# A nanobody against an archaeal sigma-70 region 4 domain protein

The target was an archaeal protein containing an RNA polymerase sigma-70 region 4 domain.

Target sequence: MVLSPTKRYLIELFHKHKLTYEQVGKYSGIPAERIKAIKKGETPTDEETTRLKQLSFSLSELLQKDTGETMD

Starting nanobody (VHH): EVQLVESGGGLVQPGGSLTLSCAASGFTFEYYIMAWYRQAPGKKRELVAGINNLGRTEYMDSVKGRFTISRDNAKNSVYLQMNSLRAEDTAVYYCAAKNVVSSRYDYWGQGTLVTVSS

Modelled complex:
Amino acid sequence: MVLSPTKRYLIELFHKHKLTYEQVGKYSGIPAERIKAIKKGETPTDEETTRLKQLSFSLSELLQKDTGETMD
Amino acid sequence: EVQLVESGGGLVQPGGSLTLSCAASGFTFEYYIMAWYRQAPGKKRELVAGINNLGRTEYMDSVKGRFTISRDNAKNSVYLQMNSLRAEDTAVYYCAAKNVVSSRYDYWGQGTLVTVSS
Repeated sequence: MVLSPTKRYLIELFHKHKLTYEQVGKYSGIPAERIKAIKKGETPTDEETTRLKQLSFSLSELLQKDTGETMD
Repeated sequence: EVQLVESGGGLVQPGGSLTLSCAASGFTFEYYIMAWYRQAPGKKRELVAGINNLGRTEYMDSVKGRFTISRDNAKNSVYLQMNSLRAEDTAVYYCAAKNVVSSRYDYWGQGTLVTVSS
């Protein structure tokens, strides 16, 4: 039941934002075949996780809102 | 060499309108979120509006319904249409760019002054 952070970001990118594997690859800088492997269960690197997190945030939360975390 | 060049600022009466433009060069525009910030004298710089590479927009509460951000990827430009201007909107307005995978804004313009006064 608990989703890894990376799988949550991929679900948002594919289902909420309607991106293809190719588009996720293009914007994240991660090859589309690697995105497919991660979706199927391979462990992403920390760099890959960070890129997918930031991409998902950039498409969802353009303005940084106060959520209890103070960021510049 | 990256450049963000704002234009369109000026003096306008309350209730008036202005359109700000920002011309971008030196980076792949399609990969960037564009935003307008503003800074009034003695105040911290604040985020006014943003637009992502897919066209999704967000606004600070005080400008919703009055301001519209837009982008033209063919012209590498982002715009801020400001309507129903108030004295509180007086500030230097800055264009900013952030790669969709960056955690902070990478580039900032020099700013254009908007003064709303009788």

The site included the target's helical residues Lys26, Tyr27, Leu55, Ser58 and Leu59, and the adjoining stretch from Ser60 to Leu63. Numbering runs sequentially along each chain and follows no antibody scheme. All structures and outcomes were computed, so experiments might show something different. Each round mutated the parent sequence, the best design up to that point.

## CDR2 and the target's leucines

Round 1 changed three CDR2 residues: Leu54 to Val, Glu58 to Val and Tyr59 to Trp. Leu54 had rested against target Leu19, Tyr27 and Leu59. Glu58 had lain against target Leu62 and Leu63, hydrogen bonding to the Leu63 backbone, while Tyr59 only grazed Leu63. The variant ranked lower and could not be placed reliably on the target. Shortening Leu54 may have cost hydrophobic contact, but no mutation was tested separately.

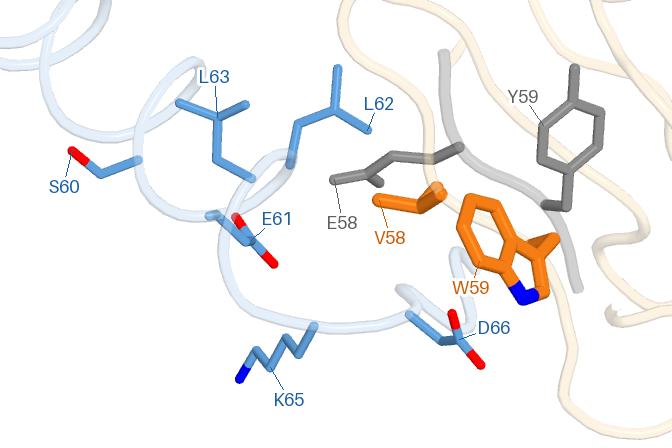
Glu58 to Val and Tyr59 to Trp near target Leu62 and Leu63, with old side chains gray, new ones orange and target residues blue. Here and below, any dashes link polar atoms that lie close in one sampled model; the description keeps to bonds found in a majority of the models.

## CDR3 and its neighboring loops

In round 2, binder Tyr105, a CDR3 residue without lasting target contact, was changed to Leu. The mutation was predicted to be neutral and was not kept. Leu105 brushed target Leu63 and Thr67. Binder Leu47 met target Lys65 and binder Lys98 hydrogen bonded to target Ser58, but binder Glu58 lost its hold on Leu63, perhaps cancelling those gains.

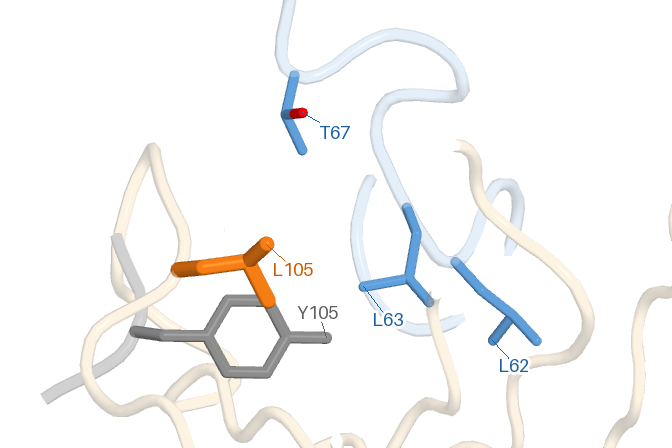
Tyr105 to Leu beside target Leu62, Leu63 and Thr67.

Round 3 combined Tyr31 to Leu in CDR1 with Lys98 to Arg and Ser103 to Pro in CDR3. Tyr31 had sat against target Lys26 and Tyr27, while Lys98 and Ser103 lightly touched target Ser58 and Gln54, respectively. This design was expected to be a stronger binder and became the parent sequence.

Leu31 kept the tyrosine's partners, Pro103 stayed peripheral, and Arg98 hydrogen bonded to target Ser58 and the Leu62 backbone. Binder Glu30 and Val100 added packing against target Lys26 and Tyr27, respectively. Arginine's guanidinium group can reach several acceptors at once, which plausibly helped, although the credit could not be divided.

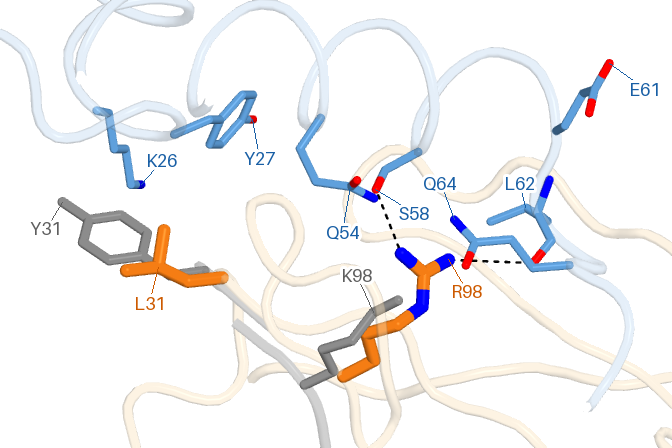
Tyr31 to Leu and Lys98 to Arg with target Lys26, Tyr27, Ser58 and Leu62.

Round 4 changed Asn99 to His, at a CDR3 position with no persistent target partner. The ranking was essentially unchanged, and the parent sequence stood. His99 only skimmed target Tyr27, probably burying too little surface to matter.

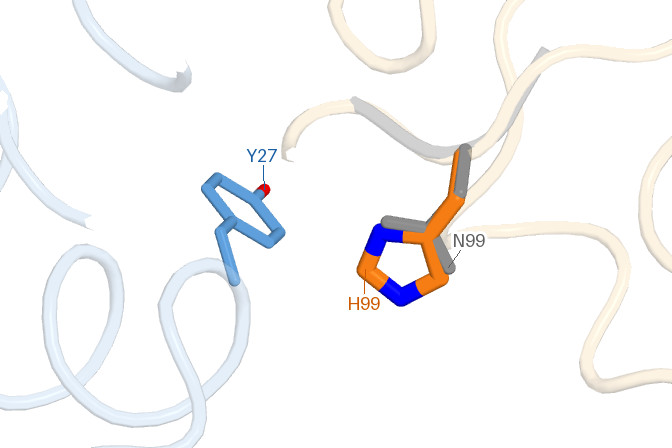
Asn99 to His near target Tyr27.

Round 5 paired Ile51 to Leu in CDR2 with Val100 to Ile in CDR3. Ile51 had grazed target Leu62, whereas Val100 nestled against target Tyr27 and Leu55 and hydrogen bonded through its backbone to Ser58. The result was a predicted loss. Ile100 kept those contacts and reached target Leu59, but Leu51 had no steady partner, and binder Arg56 lost its hydrogen bond to the target Ser60 backbone. Either mutation could have disturbed the fit.

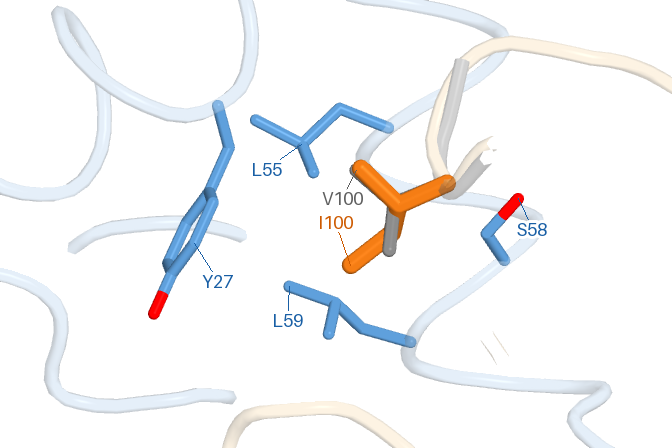
Val100 to Ile among target Tyr27, Leu55, Ser58 and Leu59.

## Around target Tyr27 and Ser58

Round 6 introduced Leu31 to Ser and, in CDR2, Asn53 to Asp. Leu31 had leaned on target Lys26 and Tyr27, and Asn53 had just reached Tyr27 and Leu59. The variant ranked far lower, with no dependable model of the complex. Removing a hydrophobic side chain and placing a charge beside nonpolar surface could both have been costly.

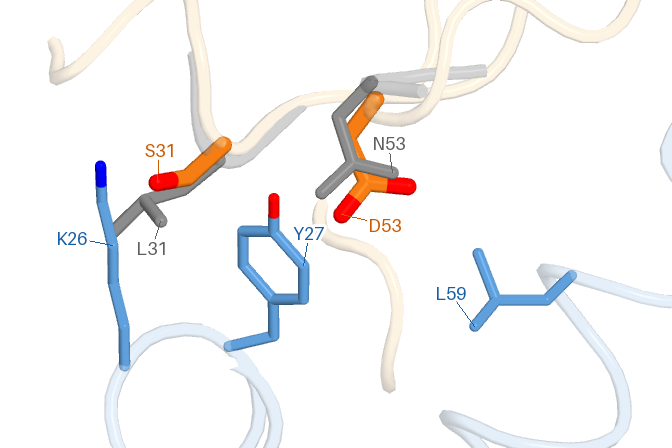
Leu31 to Ser and Asn53 to Asp, overlaid on the parent pose, near target Lys26, Tyr27 and Leu59.

In round 7, the mutations were Glu30 to Phe, Arg98 to Phe and Val101 to Ala. Glu30 had formed a salt bridge from CDR1 to target Lys26, Arg98 had bonded to target Ser58 and Leu62, and Val101 had rested on target Arg51. A large predicted loss followed, and the binding arrangement was uncertain. Phenylalanine side chains cannot replace those polar interactions and alanine offers little packing surface, so any of the changes might have contributed.

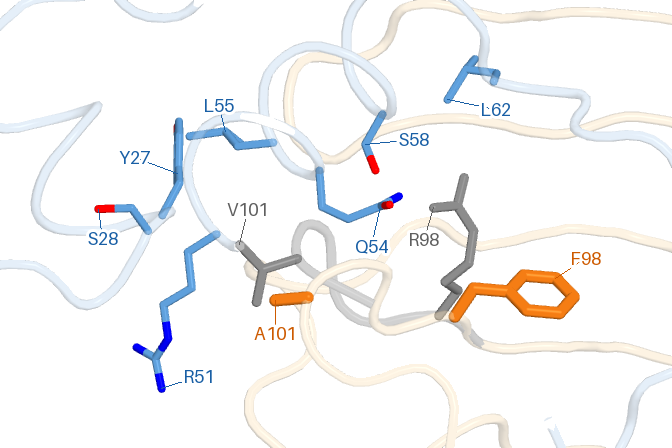
Val101 to Ala and Arg98 to Phe, overlaid on the parent pose, near target Arg51, Ser58 and Leu62.

Round 8 changed Leu31 to Gln, Ile51 to Val and Glu58 to His. Leu31 had contacted target Lys26 and Tyr27, Ile51 had brushed Leu62, and Glu58 had engaged Leu62 and Leu63 through packing and hydrogen bonds to their backbone. The design was expected to be a weaker binder. The nanobody shifted, with Gln31 bonding to the target Lys26 backbone and Val51 and His58 scarcely reaching Leu62. Binder Leu54 gained target Leu19, while Arg56 released target Ser60. The new contacts apparently did not repay those lost.

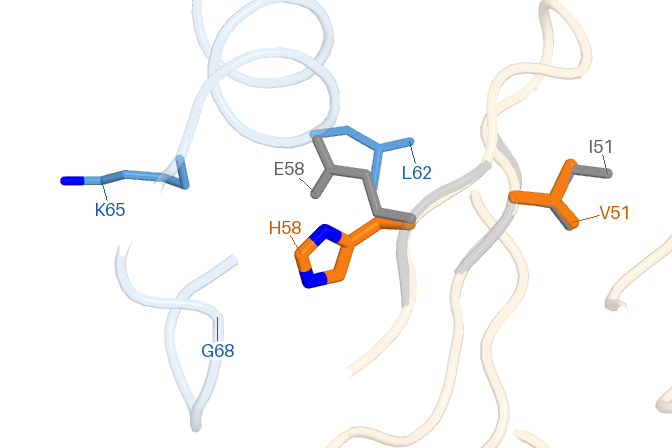
Glu58 to His and Ile51 to Val near target Leu62 and Lys65, with the parent overlaid on the new pose.

Round 9 changed only Asn53 to Gln, at the fringe of target Tyr27 and Leu59. This was predicted to be strongly deleterious, and no reliable placement emerged. Because glutamine keeps the amide and adds just a methylene group, the result suggested limited room or a sensitive loop shape.

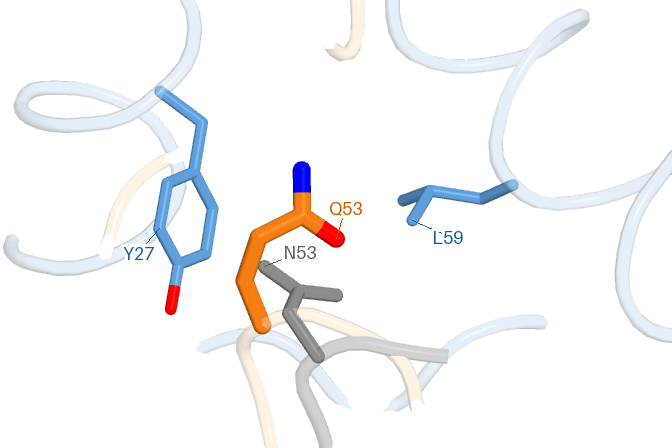
Asn53 to Gln beside target Tyr27 and Leu59.

Round 10 brought together Leu54 to Lys, Arg98 to Met and Arg104 to Ser. Leu54 had lain against target Tyr27 and Leu59, Arg98 had bonded to Ser58 and Leu62, and Arg104 in CDR3 had no regular partner. The set was predicted to destabilize the complex greatly, and its geometry was left unresolved. Likely liabilities were lysine's charge on a hydrophobic patch and methionine's lack of side-chain hydrogen bond donors.

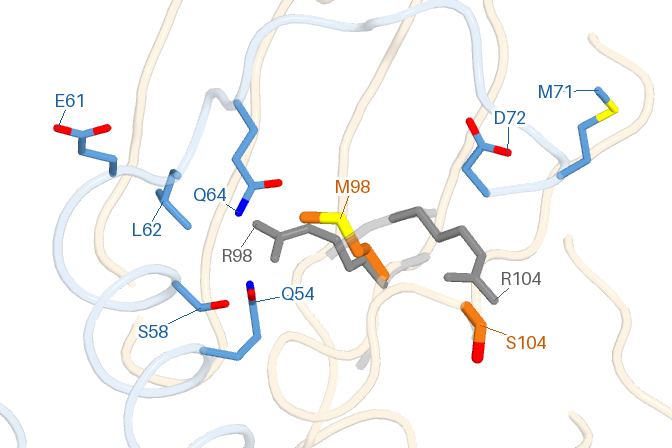
Arg98 to Met and Arg104 to Ser, overlaid on the parent pose, with target Gln54, Ser58 and Leu62.

Round 11 tested Gly50 to Arg, Asn53 to Ser and Arg98 to Gln. Gly50 in CDR2 had skirted target Leu62 and Leu63, Asn53 had grazed Tyr27 and Leu59, and Arg98 had held Ser58 and Leu62. The variant ranked far lower and had no convincing bound orientation. Arginine may have crowded position 50, or the shorter Gln98 may have failed to reach its partners.

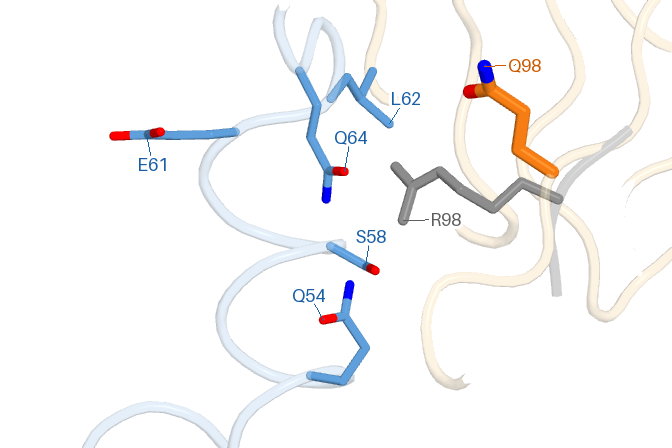
Arg98 to Gln, overlaid on the parent pose, near target Ser58, Glu61 and Leu62.

Round 12 changed Asn53 to Pro, again where the binder lightly met target Tyr27 and Leu59. The mutation was predicted to be beneficial and entered the parent sequence. Pro53 settled against Tyr27, and binder Leu54 reached target Leu19, although binder Glu30 lost packing with Lys26. Proline's compact nonpolar ring suits an aromatic neighbor and restricts the backbone, which may explain its advantage over the longer, flexible glutamine.

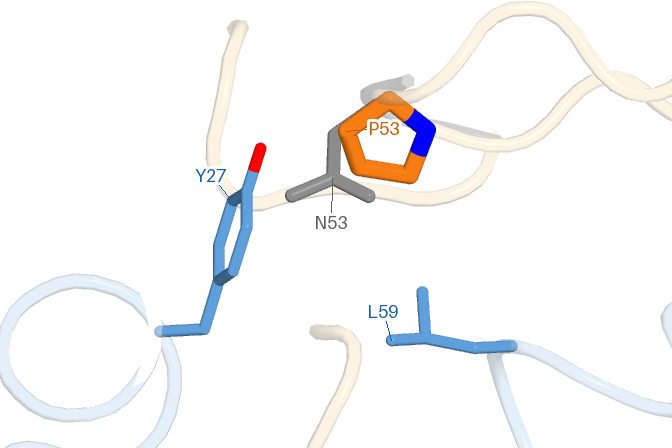
Asn53 to Pro beside target Tyr27 and Leu59.

## The target backbone from Ser58 to Leu63

Round 13 combined Ile33 to Thr in CDR1 with Asn52 to Asp in CDR2. Both old residues had contacted target Leu62, and Ile33 also met Ser58. The design was expected to be a much weaker binder. Asp52 stayed against Leu62, but Thr33 hardly reached it. Although binder Val101 gained target Leu55, binder Arg56 and Glu58 lost their hydrogen bonds to the target backbone. A negative charge near backbone carbonyls may have been unfavorable, as may threonine's polarity beside a leucine.

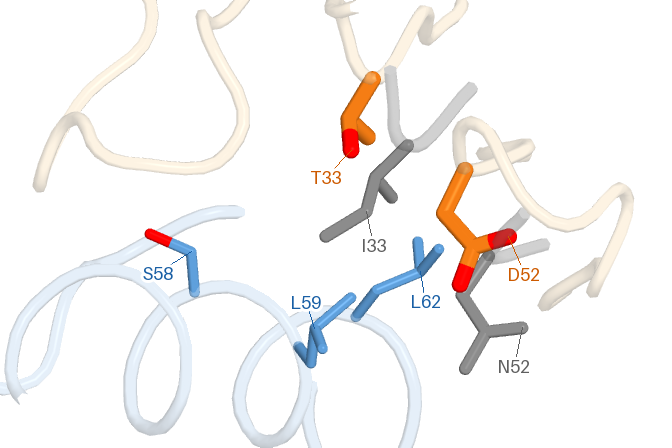
Asn52 to Asp and Ile33 to Thr with target Ser58, Leu59 and Leu62.

Round 14 combined Ile33 to Val with Glu58 to Gly. Ile33 had contacted target Ser58 and Leu62, while Glu58 lay along Leu62 and Leu63 and bonded to their backbone. The pair gave a predicted gain, and both mutations were carried forward.

Val33 and Gly58 made only glancing contacts, but binder Asn52 traded packing against target Leu62 for hydrogen bonds to the backbone of target Ser58 and Leu59. Binder Leu54 lost target Tyr27, and Arg56 lost its bond to Ser60. The smaller residues perhaps let Asn52 settle against the end of the helix, an example of how trimming side chains can help a neighbor.

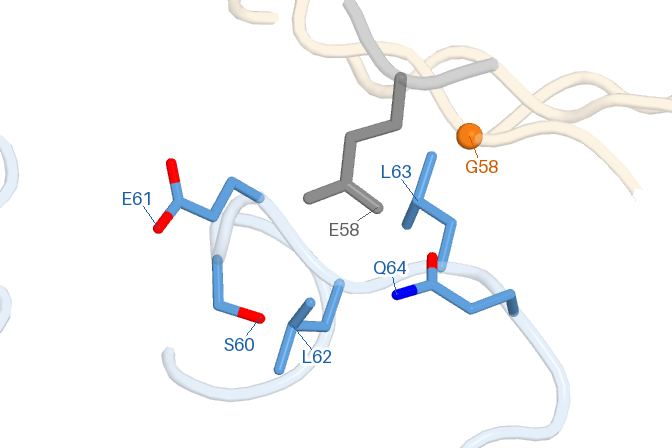
Glu58 to Gly alongside target Ser60 through Gln64.

Round 15 changed Asn52 to His and Gly58 to Ala. Asn52 had rested on target Leu59 and bonded to the backbone of Ser58, Leu59 and Ser60, while Gly58 brushed Leu63. The variant ranked lower. His52 contacted target Ser58 and Leu59 and hydrogen bonded to Ser58, Ala58 met Leu62, and Leu54 regained Tyr27. However, Asn52's bonds to the backbone were gone, as were Arg98's bond to target Ser58 and some CDR3 packing. The added bulk probably disrupted this polar network.

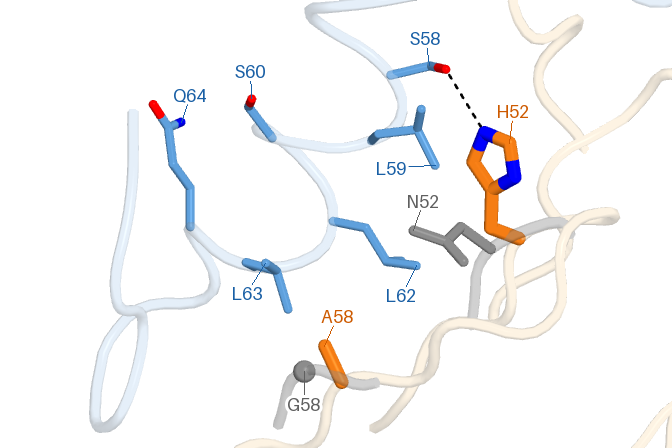
Asn52 to His and Gly58 to Ala with target Ser58, Leu59, Ser60 and Leu62.

## CDR3 against the target helices

Round 16 tested Val100 to Ile alone. The valine had fitted among target Tyr27, Leu55 and Ser58, with its backbone bonded to Ser58. The mutation was predicted to destabilize the complex. Ile100 retained these contacts, but the nanobody moved: Asn52 lost its bond to target Leu59, and Val101 exchanged target Ser28 for Leu55. As round 5 had hinted, valine seemed already to fill the available space.

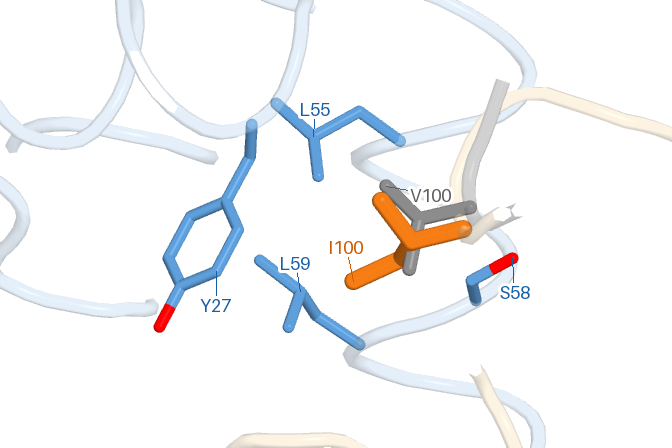
Val100 to Ile against target Tyr27, Leu55, Ser58 and Leu59.

Round 17 changed Arg98 to His, replacing a hydrogen bond partner of target Ser58. The predicted loss was large, and the complex could not be modelled with confidence. Histidine is shorter and mostly uncharged, so arginine's reach or charge probably mattered.

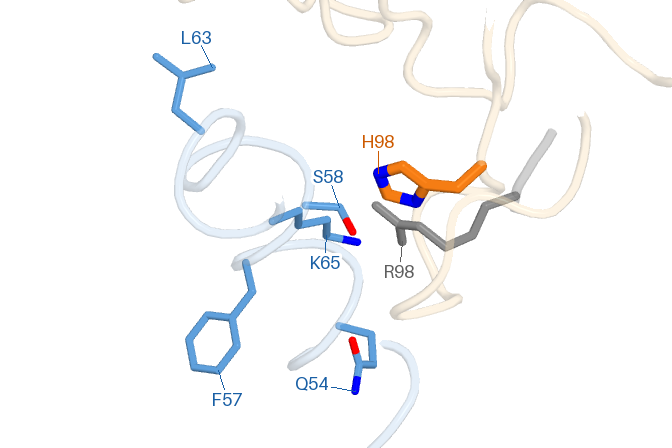
Arg98 to His near target Gln54, Phe57 and Ser58.

Round 18 made Leu31 to Gln, Arg98 to Tyr and Ser102 to Tyr. Leu31 had lain against target Lys26 and Tyr27, Arg98 had bonded to Ser58, and the backbone of Ser102 had bonded to target Gln54. This variant ranked far lower, without a trustworthy pose. Given round 17, losing Arg98 might have been enough, though the other mutations could have added to the cost.

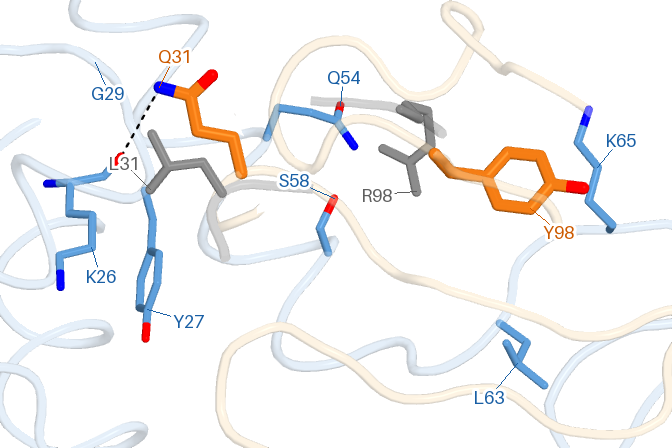
Arg98 to Tyr and Leu31 to Gln, overlaid on the parent pose, with target Lys26, Tyr27 and Ser58.

## The whole interface

The best design came from round 14 and carried Tyr31 to Leu, Ile33 to Val, Asn53 to Pro, Glu58 to Gly, Lys98 to Arg and Ser103 to Pro. It ranked far higher than the starting nanobody, and its interface was predicted with moderate confidence.

Final sequence: EVQLVESGGGLVQPGGSLTLSCAASGFTFELYVMAWYRQAPGKKRELVAGINPLGRTGYMDSVKGRFTISRDNAKNSVYLQMNSLRAEDTAVYYCAARNVVSPRYDYWGQGTLVTVSS

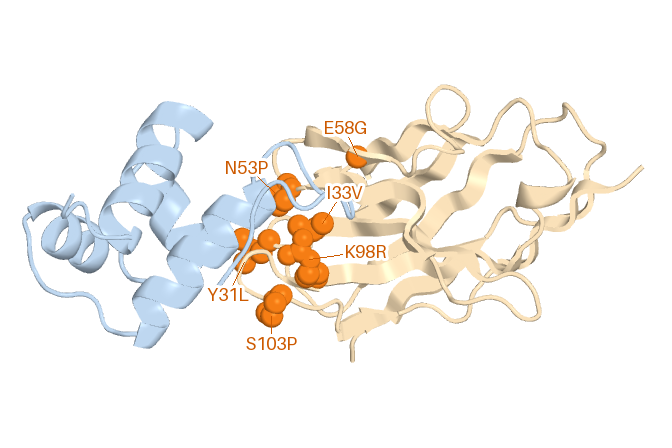
The final complex, with the target pale blue, the binder pale orange and side chains that differ from the start as orange spheres.

The predictions favored compact nonpolar side chains around target Tyr27, Leu55 and Leu59, supplied by binder Leu31, Pro53, Leu54 and Val100, with Val101 against target Ser28 and Arg51. They also favored well-placed polar groups: acidic Glu30 opposite target Lys26, the neutral amide of Asn52 along the target backbone from Ser58 to Ser60, and the long, basic Arg98 at target Ser58. The backbones of binder Val100 and Ser102 added hydrogen bonds to target Ser58 and Gln54, respectively. Small residues at binder positions 33 and 58 were favored as a pair.

Single mutations gave the clearest evidence of what to avoid in the binder: glutamine at 53, histidine in place of Arg98, and the extra bulk of isoleucine at 100. Less certainly, because they appeared only in combinations, the predictions disfavored small or flexible polar residues at 31, charges at 52 through 54, and other uncharged replacements for Arg98.